Client: The target is molybdopterin-guanine dinucleotide biosynthesis protein A from Cyanophyceae: MLKDIIQVIPKENYKLYLNFEDNCEGVVDISQLVEFSGIFAPLQDLNYFQTVKVNPEWGTIYWSNGADLDSDVLYSVVISSSLDQ

The starting nanobody is: QVQLVESGGGLVQAGGSLRLSCAVSGRTSSITAVGWFRQAPGKEREFVATIRWSRGNTLYADSVKGRFTISRDTAKNMVFLQMNSLKIEDTALYYCAVARLYSTGYRGYPENFAYWGQGTQVTVSS

Folding the sequences together gives this model.
């Protein structure tokens, strides 16, 4: 399933609220998905983590240092969490 | 752990074409992007092209736009770089690379890439 992220809102700790173009929504814990190493290392700083933005061209989320996360992966995580409810 | 093997390099006259291949093996189920980079002797590694695995979105360095085409075969875990209208300045060692887990490699920063091949040499002569 290929859906663009249209909104990202940082939550407590390393969680992000995500809203997709089909109005699917959910909260994802980024610390459970990736290691904070390499280009992701600055994300350990919660103040920096919270600067995340939507890339409307590709429908992904990114941080200013170039770190990014694929919306199609994040959509799968949100959908899987929904179905477990 | 993924392994990457590039092939297809060689000697070609300016104006000619080559097609590079990159075979990706190992833990391939989480691939989100694959890119091509190049490095000439005495220079820093330079971004060439990247392809997003799920959607096929592509990004090209300005120096290769219109001449190079990146493509992928998700069933075979292969990535290709078709290089047309080659110039002497395209001479370099060409590497393929797999993006860090879940990154799309947007902007072509090498820091977004975690696994690298050994490279294949492309030499363009006049």
């Amino acid at each position: 399933m290929l859906k663009d992220i249209i909104q990202v809102i940082p939550k407590e700790n390393y969680k992000l609220y995500l809203n997709f173009e089909d109005n699917c929504e959910g909260v994802v814990d980024i610390s459970q998905l990736v290691e904070f190493s390499g280009i992701f290392a600055p994300l350990q700083d919660l103040n920096y983590f919270q600067t995340v933005k939507v890339n409307p061209e590709w429908g992904t989320i990114y941080w200013s240092n170039g770190a990014d996360l694929d919306s199609d992966v994040l959509y799968s995580v949100v959908i899987s969490s929904s179905l477990d409810q | 752990q993924v392994q990457l093997v590039e092939s297809g390099g060689g000697l070609v006259q300016a104006g000619g074409s080559l097609r590079l291949s990159c075979a990706v093996s190992g833990r391939t189920s989480s691939i989100t992007a694959v890119g091509w980079f190049r490095q000439a002797p005495g220079k820093e590694r330079e971004f060439v092209a990247t392809i997003r695995w799920s959607r096929g979105n592509t990004l090209y360095a300005d120096s290769v736009k219109g001449r190079f085409t990146i493509s992928r075969d998700t069933a075979k875990n292969m990535v290709f770089l078709q290089m047309n209208s080659l110039k002497i300045e395209d001479t370099a060692l060409y590497y393929c690379a797999v993006a860090r887990l879940y990154s799309t490699g947007y902007r072509g920063y090498p820091e977004n890439f975690a696994y690298w091949g050994q490279g294949t040499q492309v030499t363009v002569s006049s």

What is the site like?

Consultant: It combines the target's acidic Asp4, Asp68, Asp70 and Asp72 with nonpolar Leu33, Ile39, Phe40, Trp58 and Val73. The nanobody meets it through CDR2 and CDR3, and numbering is sequential along each chain. All structures and effects on binding here are computed, not measured.

Client: How would changing the nanobody's tyrosine 106 to isoleucine, in CDR3, affect the interaction?

Consultant: It is predicted to weaken it. Tyrosine rests against the target's Asn55 and Trp58 and hydrogen-bonds to Glu57. Isoleucine keeps that packing and adds contact with Asp68, but has no hydroxyl for Glu57, which may matter in this setting.

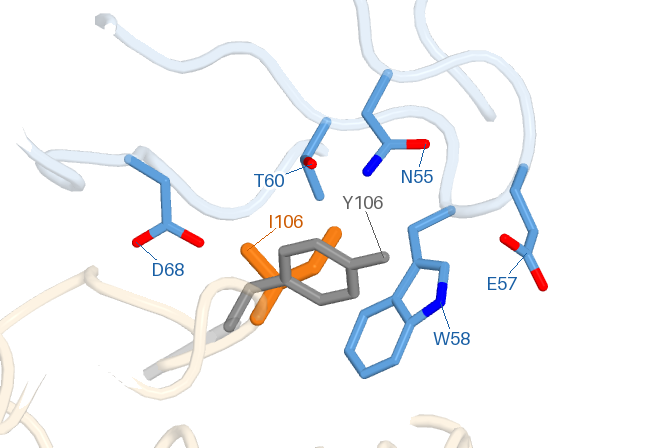
Tyrosine 106 to isoleucine, with the old side chain gray, the new one orange, and target residues including Glu57 and Trp58 blue. Each close-up shows one of several predicted models, with close polar atoms joined by dashes; some don't hold up in repeat predictions, and the text doesn't count them.

Client: Can asparagine 112 to isoleucine, in CDR3, out-bind the running best, still the starting design?

Consultant: No, it ties in the prediction. A hydrogen bond to the backbone of target Gly66 gives way to nonpolar contact with Ile39, apparently an even trade. Asn112 stays.

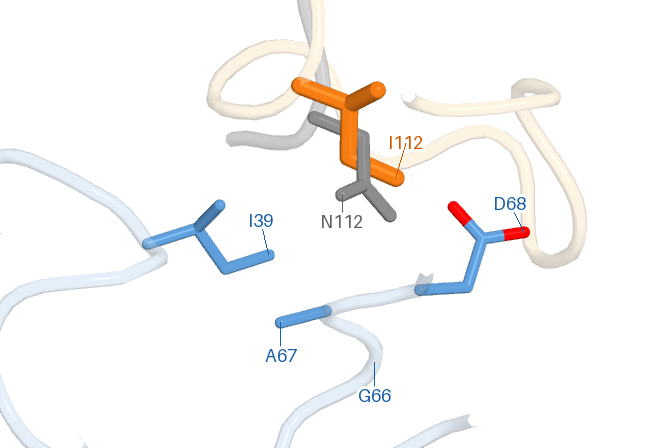
Asparagine 112 to isoleucine, near target Ile39 and Gly66.

Client: Does tyrosine 106 to arginine raise, lower or preserve binding?

Consultant: It lowers predicted binding. Arginine still lies against target Trp58 but loses Asn55 and Glu57. Despite its positive charge, it forms no salt bridge with the nearby acids.

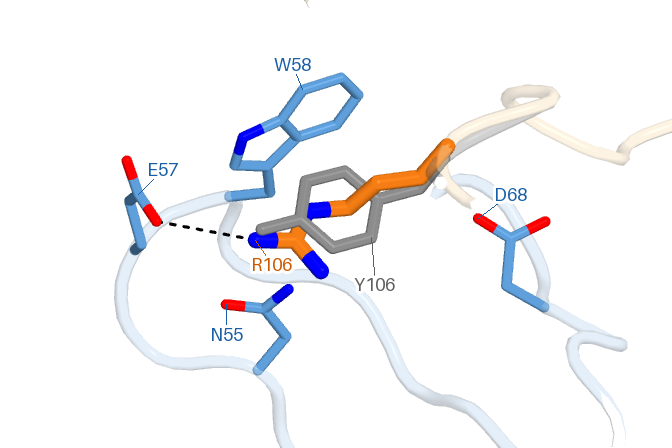
Tyrosine 106 to arginine, with target Asn55, Glu57 and Trp58.

Client: How does arginine 52 to glutamine, in CDR2, look for binding?

Consultant: Very poor; predicted binding drops sharply. Arginine forms salt bridges with target Asp70 and Asp72, hydrogen-bonds to Ser71 and the Trp58 backbone, and leans on Trp58. With the shorter, neutral glutamine, no reliable complex emerges, suggesting that this network anchors the nanobody.

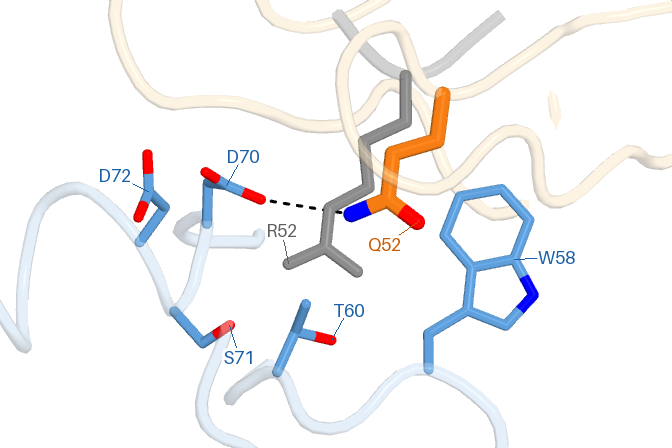
Arginine 52 to glutamine, with target Trp58, Asp70 and Asp72.

Client: What would threonine 104 to isoleucine, in CDR3, do to the interaction?

Consultant: It would strengthen it, by prediction, and this becomes the running best. Threonine's side-chain hydrogen bond to target Asp68 goes, but isoleucine keeps the packing on Trp58 and Asp70 and reaches Thr60. The nanobody's Gly105 and Tyr106 gain backbone hydrogen bonds to Asp68, so the larger nonpolar group may seat the loop better.

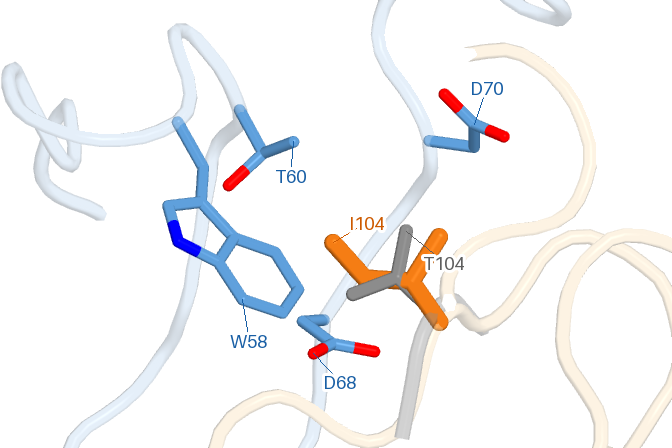
Threonine 104 to isoleucine, among target Trp58, Thr60, Asp68 and Asp70.

Client: Can tyrosine 102 to asparagine, in CDR3, beat the running best?

Consultant: Yes, it is predicted to, and it carries forward with Ile104. Both residues touch target Val73 and share a backbone hydrogen bond with Asp70. Where the ring packs against Leu33, the small amide hydrogen-bonds to that residue's backbone, plausibly a better fit.

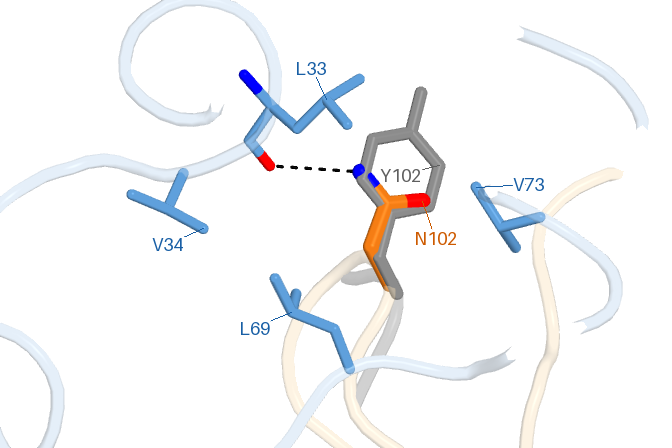
Tyrosine 102 to asparagine, beside target Leu33 and Val73.

Client: Does arginine 52 to tryptophan raise, lower or preserve binding?

Consultant: It lowers predicted binding greatly, leaving no dependable docked arrangement. The bulky ring cannot replace the salt bridges to target Asp70 and Asp72. As with glutamine, the missing charge is a likely cause.

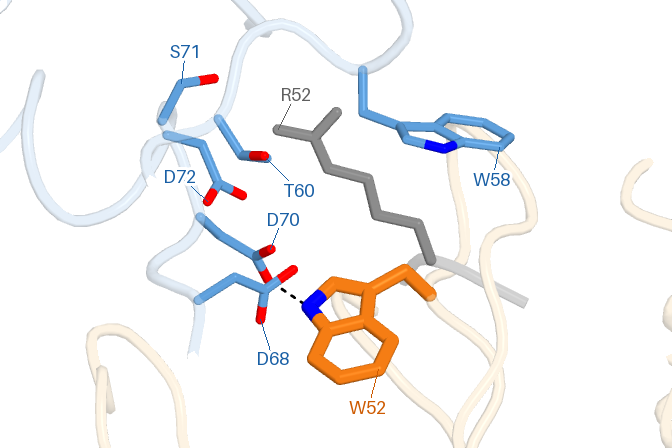
Arginine 52 to tryptophan, facing target Trp58, Asp70 and Asp72.

Client: How does isoleucine 31 to valine, in CDR1, look together with tyrosine 106 to isoleucine?

Consultant: Promising: predicted binding improves, and both join the running best. Neither residue at 31 touches the target consistently. Ile106 retains target Trp58 and a backbone bond to Asp68 but loses Glu57. Elsewhere, the nanobody's Arg107 gains target Gly66, while its Ser103 loses Asp68 and its Ile104 loses Thr60. These contacts don't explain the gain. Ile106 alone does worse in the starting design, but the loop now differs, so neither change can take the credit.

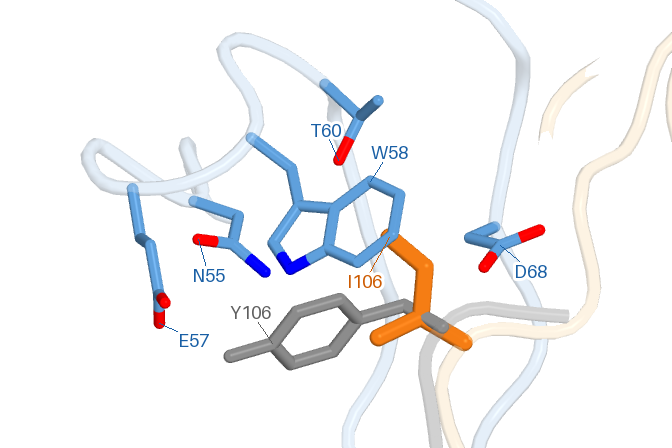
Tyrosine 106 to isoleucine, near target Glu57, Trp58 and Asp68.

Client: How would isoleucine 104 to valine with isoleucine 106 to methionine alter the interaction?

Consultant: The pair is expected to weaken it. Methionine keeps the contacts with target Trp58 and Asp68, whereas the shorter valine no longer reaches Trp58. That loss is a plausible cause, though the two changes aren't separated.

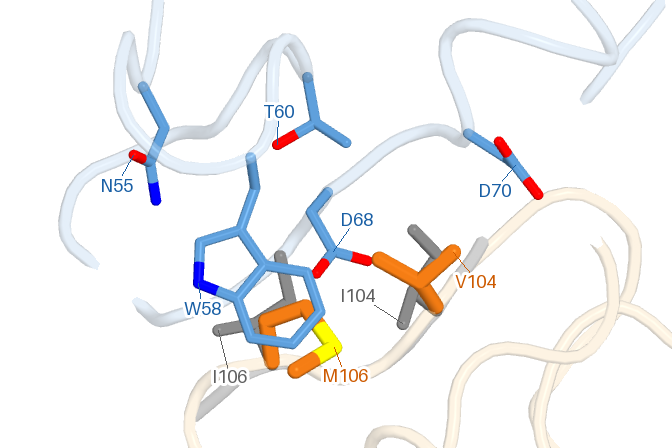
Isoleucine 104 to valine and isoleucine 106 to methionine, with target Trp58, Asp68 and Asp70.

Client: Can serine 103 to valine, in CDR3, out-bind the running best?

Consultant: No, it falls short in the prediction. Both side chains sit against target Phe40, and the nanobody even gains contacts elsewhere, so contacts alone don't account for it. A branched group may suit this spot less than a small one.

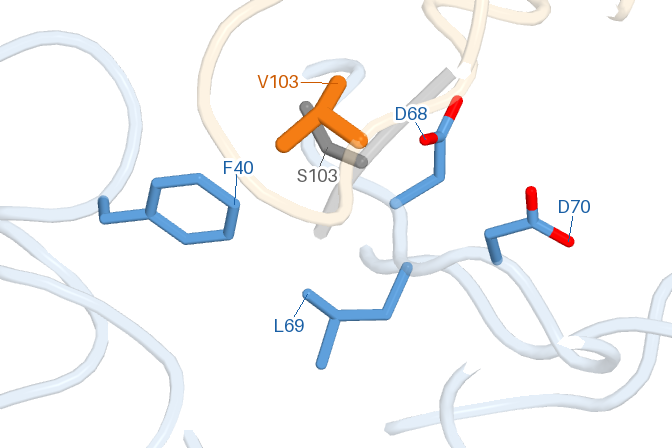
Serine 103 to valine, beside target Phe40 and Asp68.

Client: Does asparagine 102 to leucine with serine 103 to lysine raise, lower or preserve binding?

Consultant: Together they lower predicted binding sharply, with no trustworthy placement on the target. Leucine lacks the amide that bonds to target Leu33, and lysine puts a long, charged chain where serine meets Phe40. Either or both could be responsible.

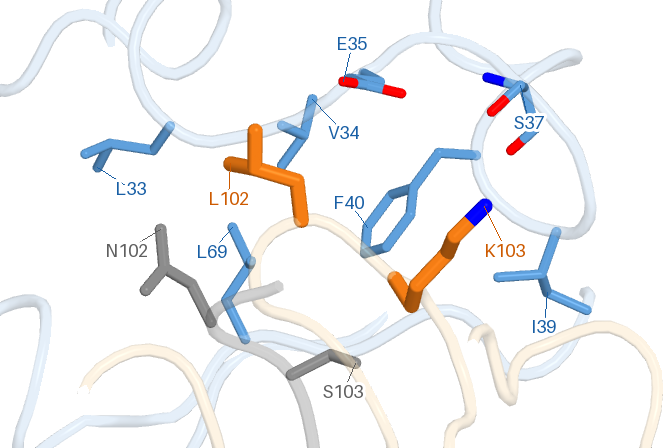
Asparagine 102 to leucine and serine 103 to lysine, laid onto the earlier design's pose near target Leu33 and Phe40.

Client: How does leucine 101 to arginine, in CDR3, look?

Consultant: Unremarkable, with predicted binding about the same. Leucine only grazes target Leu33 and Leu69. Arginine settles against Leu33 but finds no charged partner, and Leu101 stays.

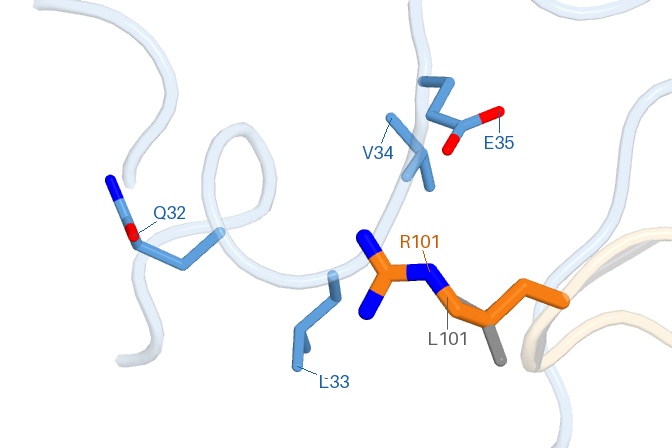
Leucine 101 to arginine, near target Leu33 and Glu35.

Client: How would leucine 59 to methionine, in CDR2, change the interaction?

Consultant: It likely wouldn't, according to the prediction. Flexible methionine turns a glancing contact with target Trp58 into fuller packing, but that seems to add little, and Leu59 remains.

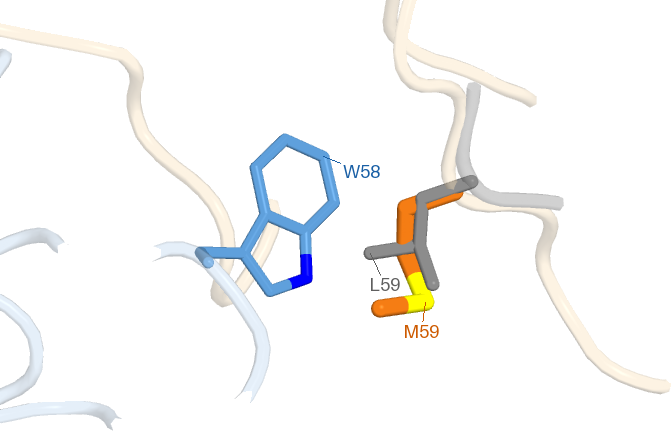
Leucine 59 to methionine, next to target Trp58.

Client: Can serine 103 to histidine outdo the running best?

Consultant: No, it is predicted to fall far short. Histidine keeps target Phe40, adds Ala67 and hydrogen-bonds to Asp68. However, the nanobody's Arg100 loses Phe40 and its Glu111 loses Ile39. The ring may crowd its neighbours, consistent with valine's poorer showing here.

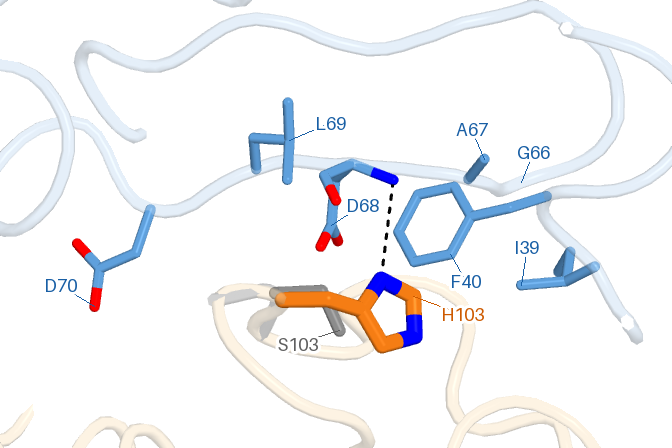
Serine 103 to histidine, among target Phe40, Ala67 and Asp68.

Client: Does arginine 55 to lysine, in CDR2, raise, lower or preserve binding?

Consultant: It lowers predicted binding substantially. Arginine forms salt bridges with both Asp4 and Asp72 on the target, hydrogen-bonds to the Lys3 backbone and touches Leu2. Lysine keeps only Leu2 and Asp4. The charge is the same, but its single amino group apparently cannot span the partners that arginine's broad, forked tip does.

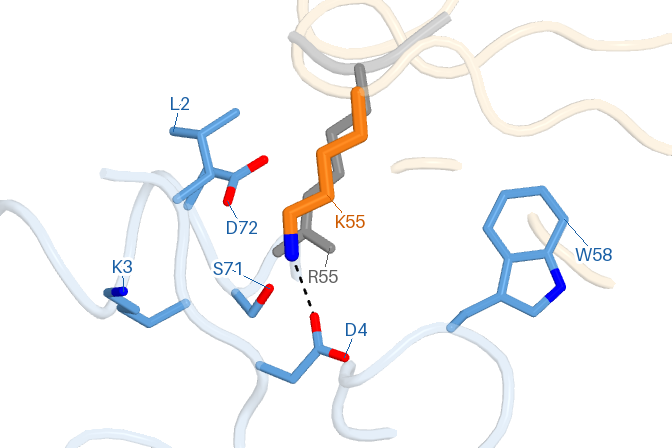
Arginine 55 to lysine, with target Lys3, Asp4 and Asp72.

Client: How does threonine 32 to tryptophan, in CDR1, look for binding?

Consultant: Very poor; modelled binding deteriorates markedly. Threonine just brushes target Asp70 and Val73, while tryptophan packs against Val73. No lost contact explains the drop, though so large a ring may strain the neighbouring loops.

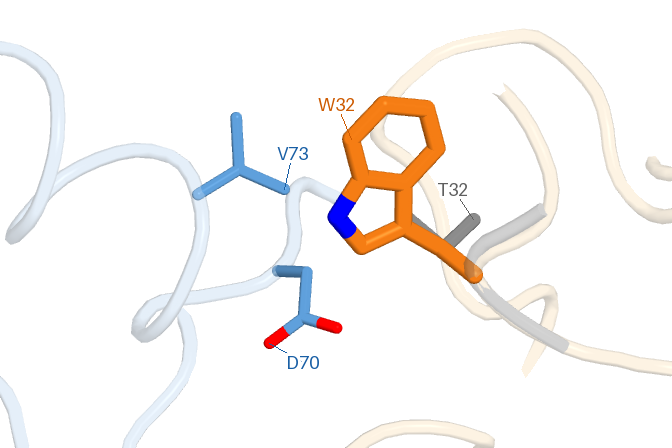
Threonine 32 to tryptophan, near target Asp70 and Val73.

Client: Which design is best overall?

Consultant: The one combining Val31, Asn102, Ile104 and Ile106. It is predicted to bind far better than the starting design, with a confidently modelled interface. Its sequence is: QVQLVESGGGLVQAGGSLRLSCAVSGRTSSVTAVGWFRQAPGKEREFVATIRWSRGNTLYADSVKGRFTISRDTAKNMVFLQMNSLKIEDTALYYCAVARLNSIGIRGYPENFAYWGQGTQVTVSS

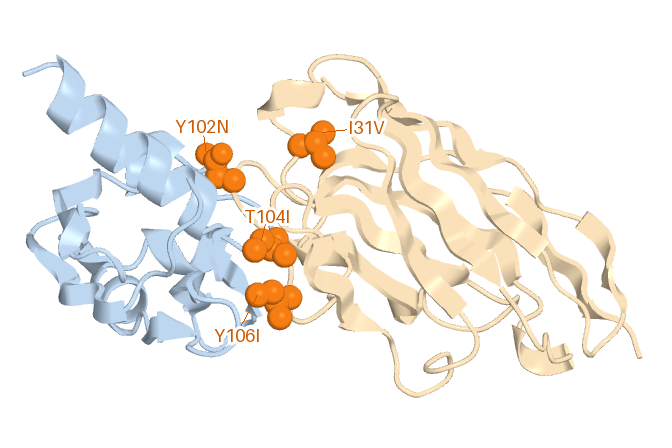
The whole final complex, with the target pale blue, the nanobody pale orange, and side chains that differ from the start as orange spheres.

Client: What does this target want from a binder?

Consultant: In CDR2, the predictions favor arginine at both 52 and 55, pairing with the target's Asp4, Asp70 and Asp72. In CDR3, they favor a small amide at 102 for the target's Leu33 backbone, little serine at 103 against Phe40, and isoleucine at 104 against Trp58, with the loop's backbone bonding to Asp68. Isoleucine at 106 is supported only alongside Val31 in the revised loop.

The changes at 59, 101 and 112 make little predicted difference. The predictions argue against replacing either arginine, even with lysine at 55, against enlarging 103, and against a bulky ring at 32. Extra contacts alone are no guarantee of better predicted binding.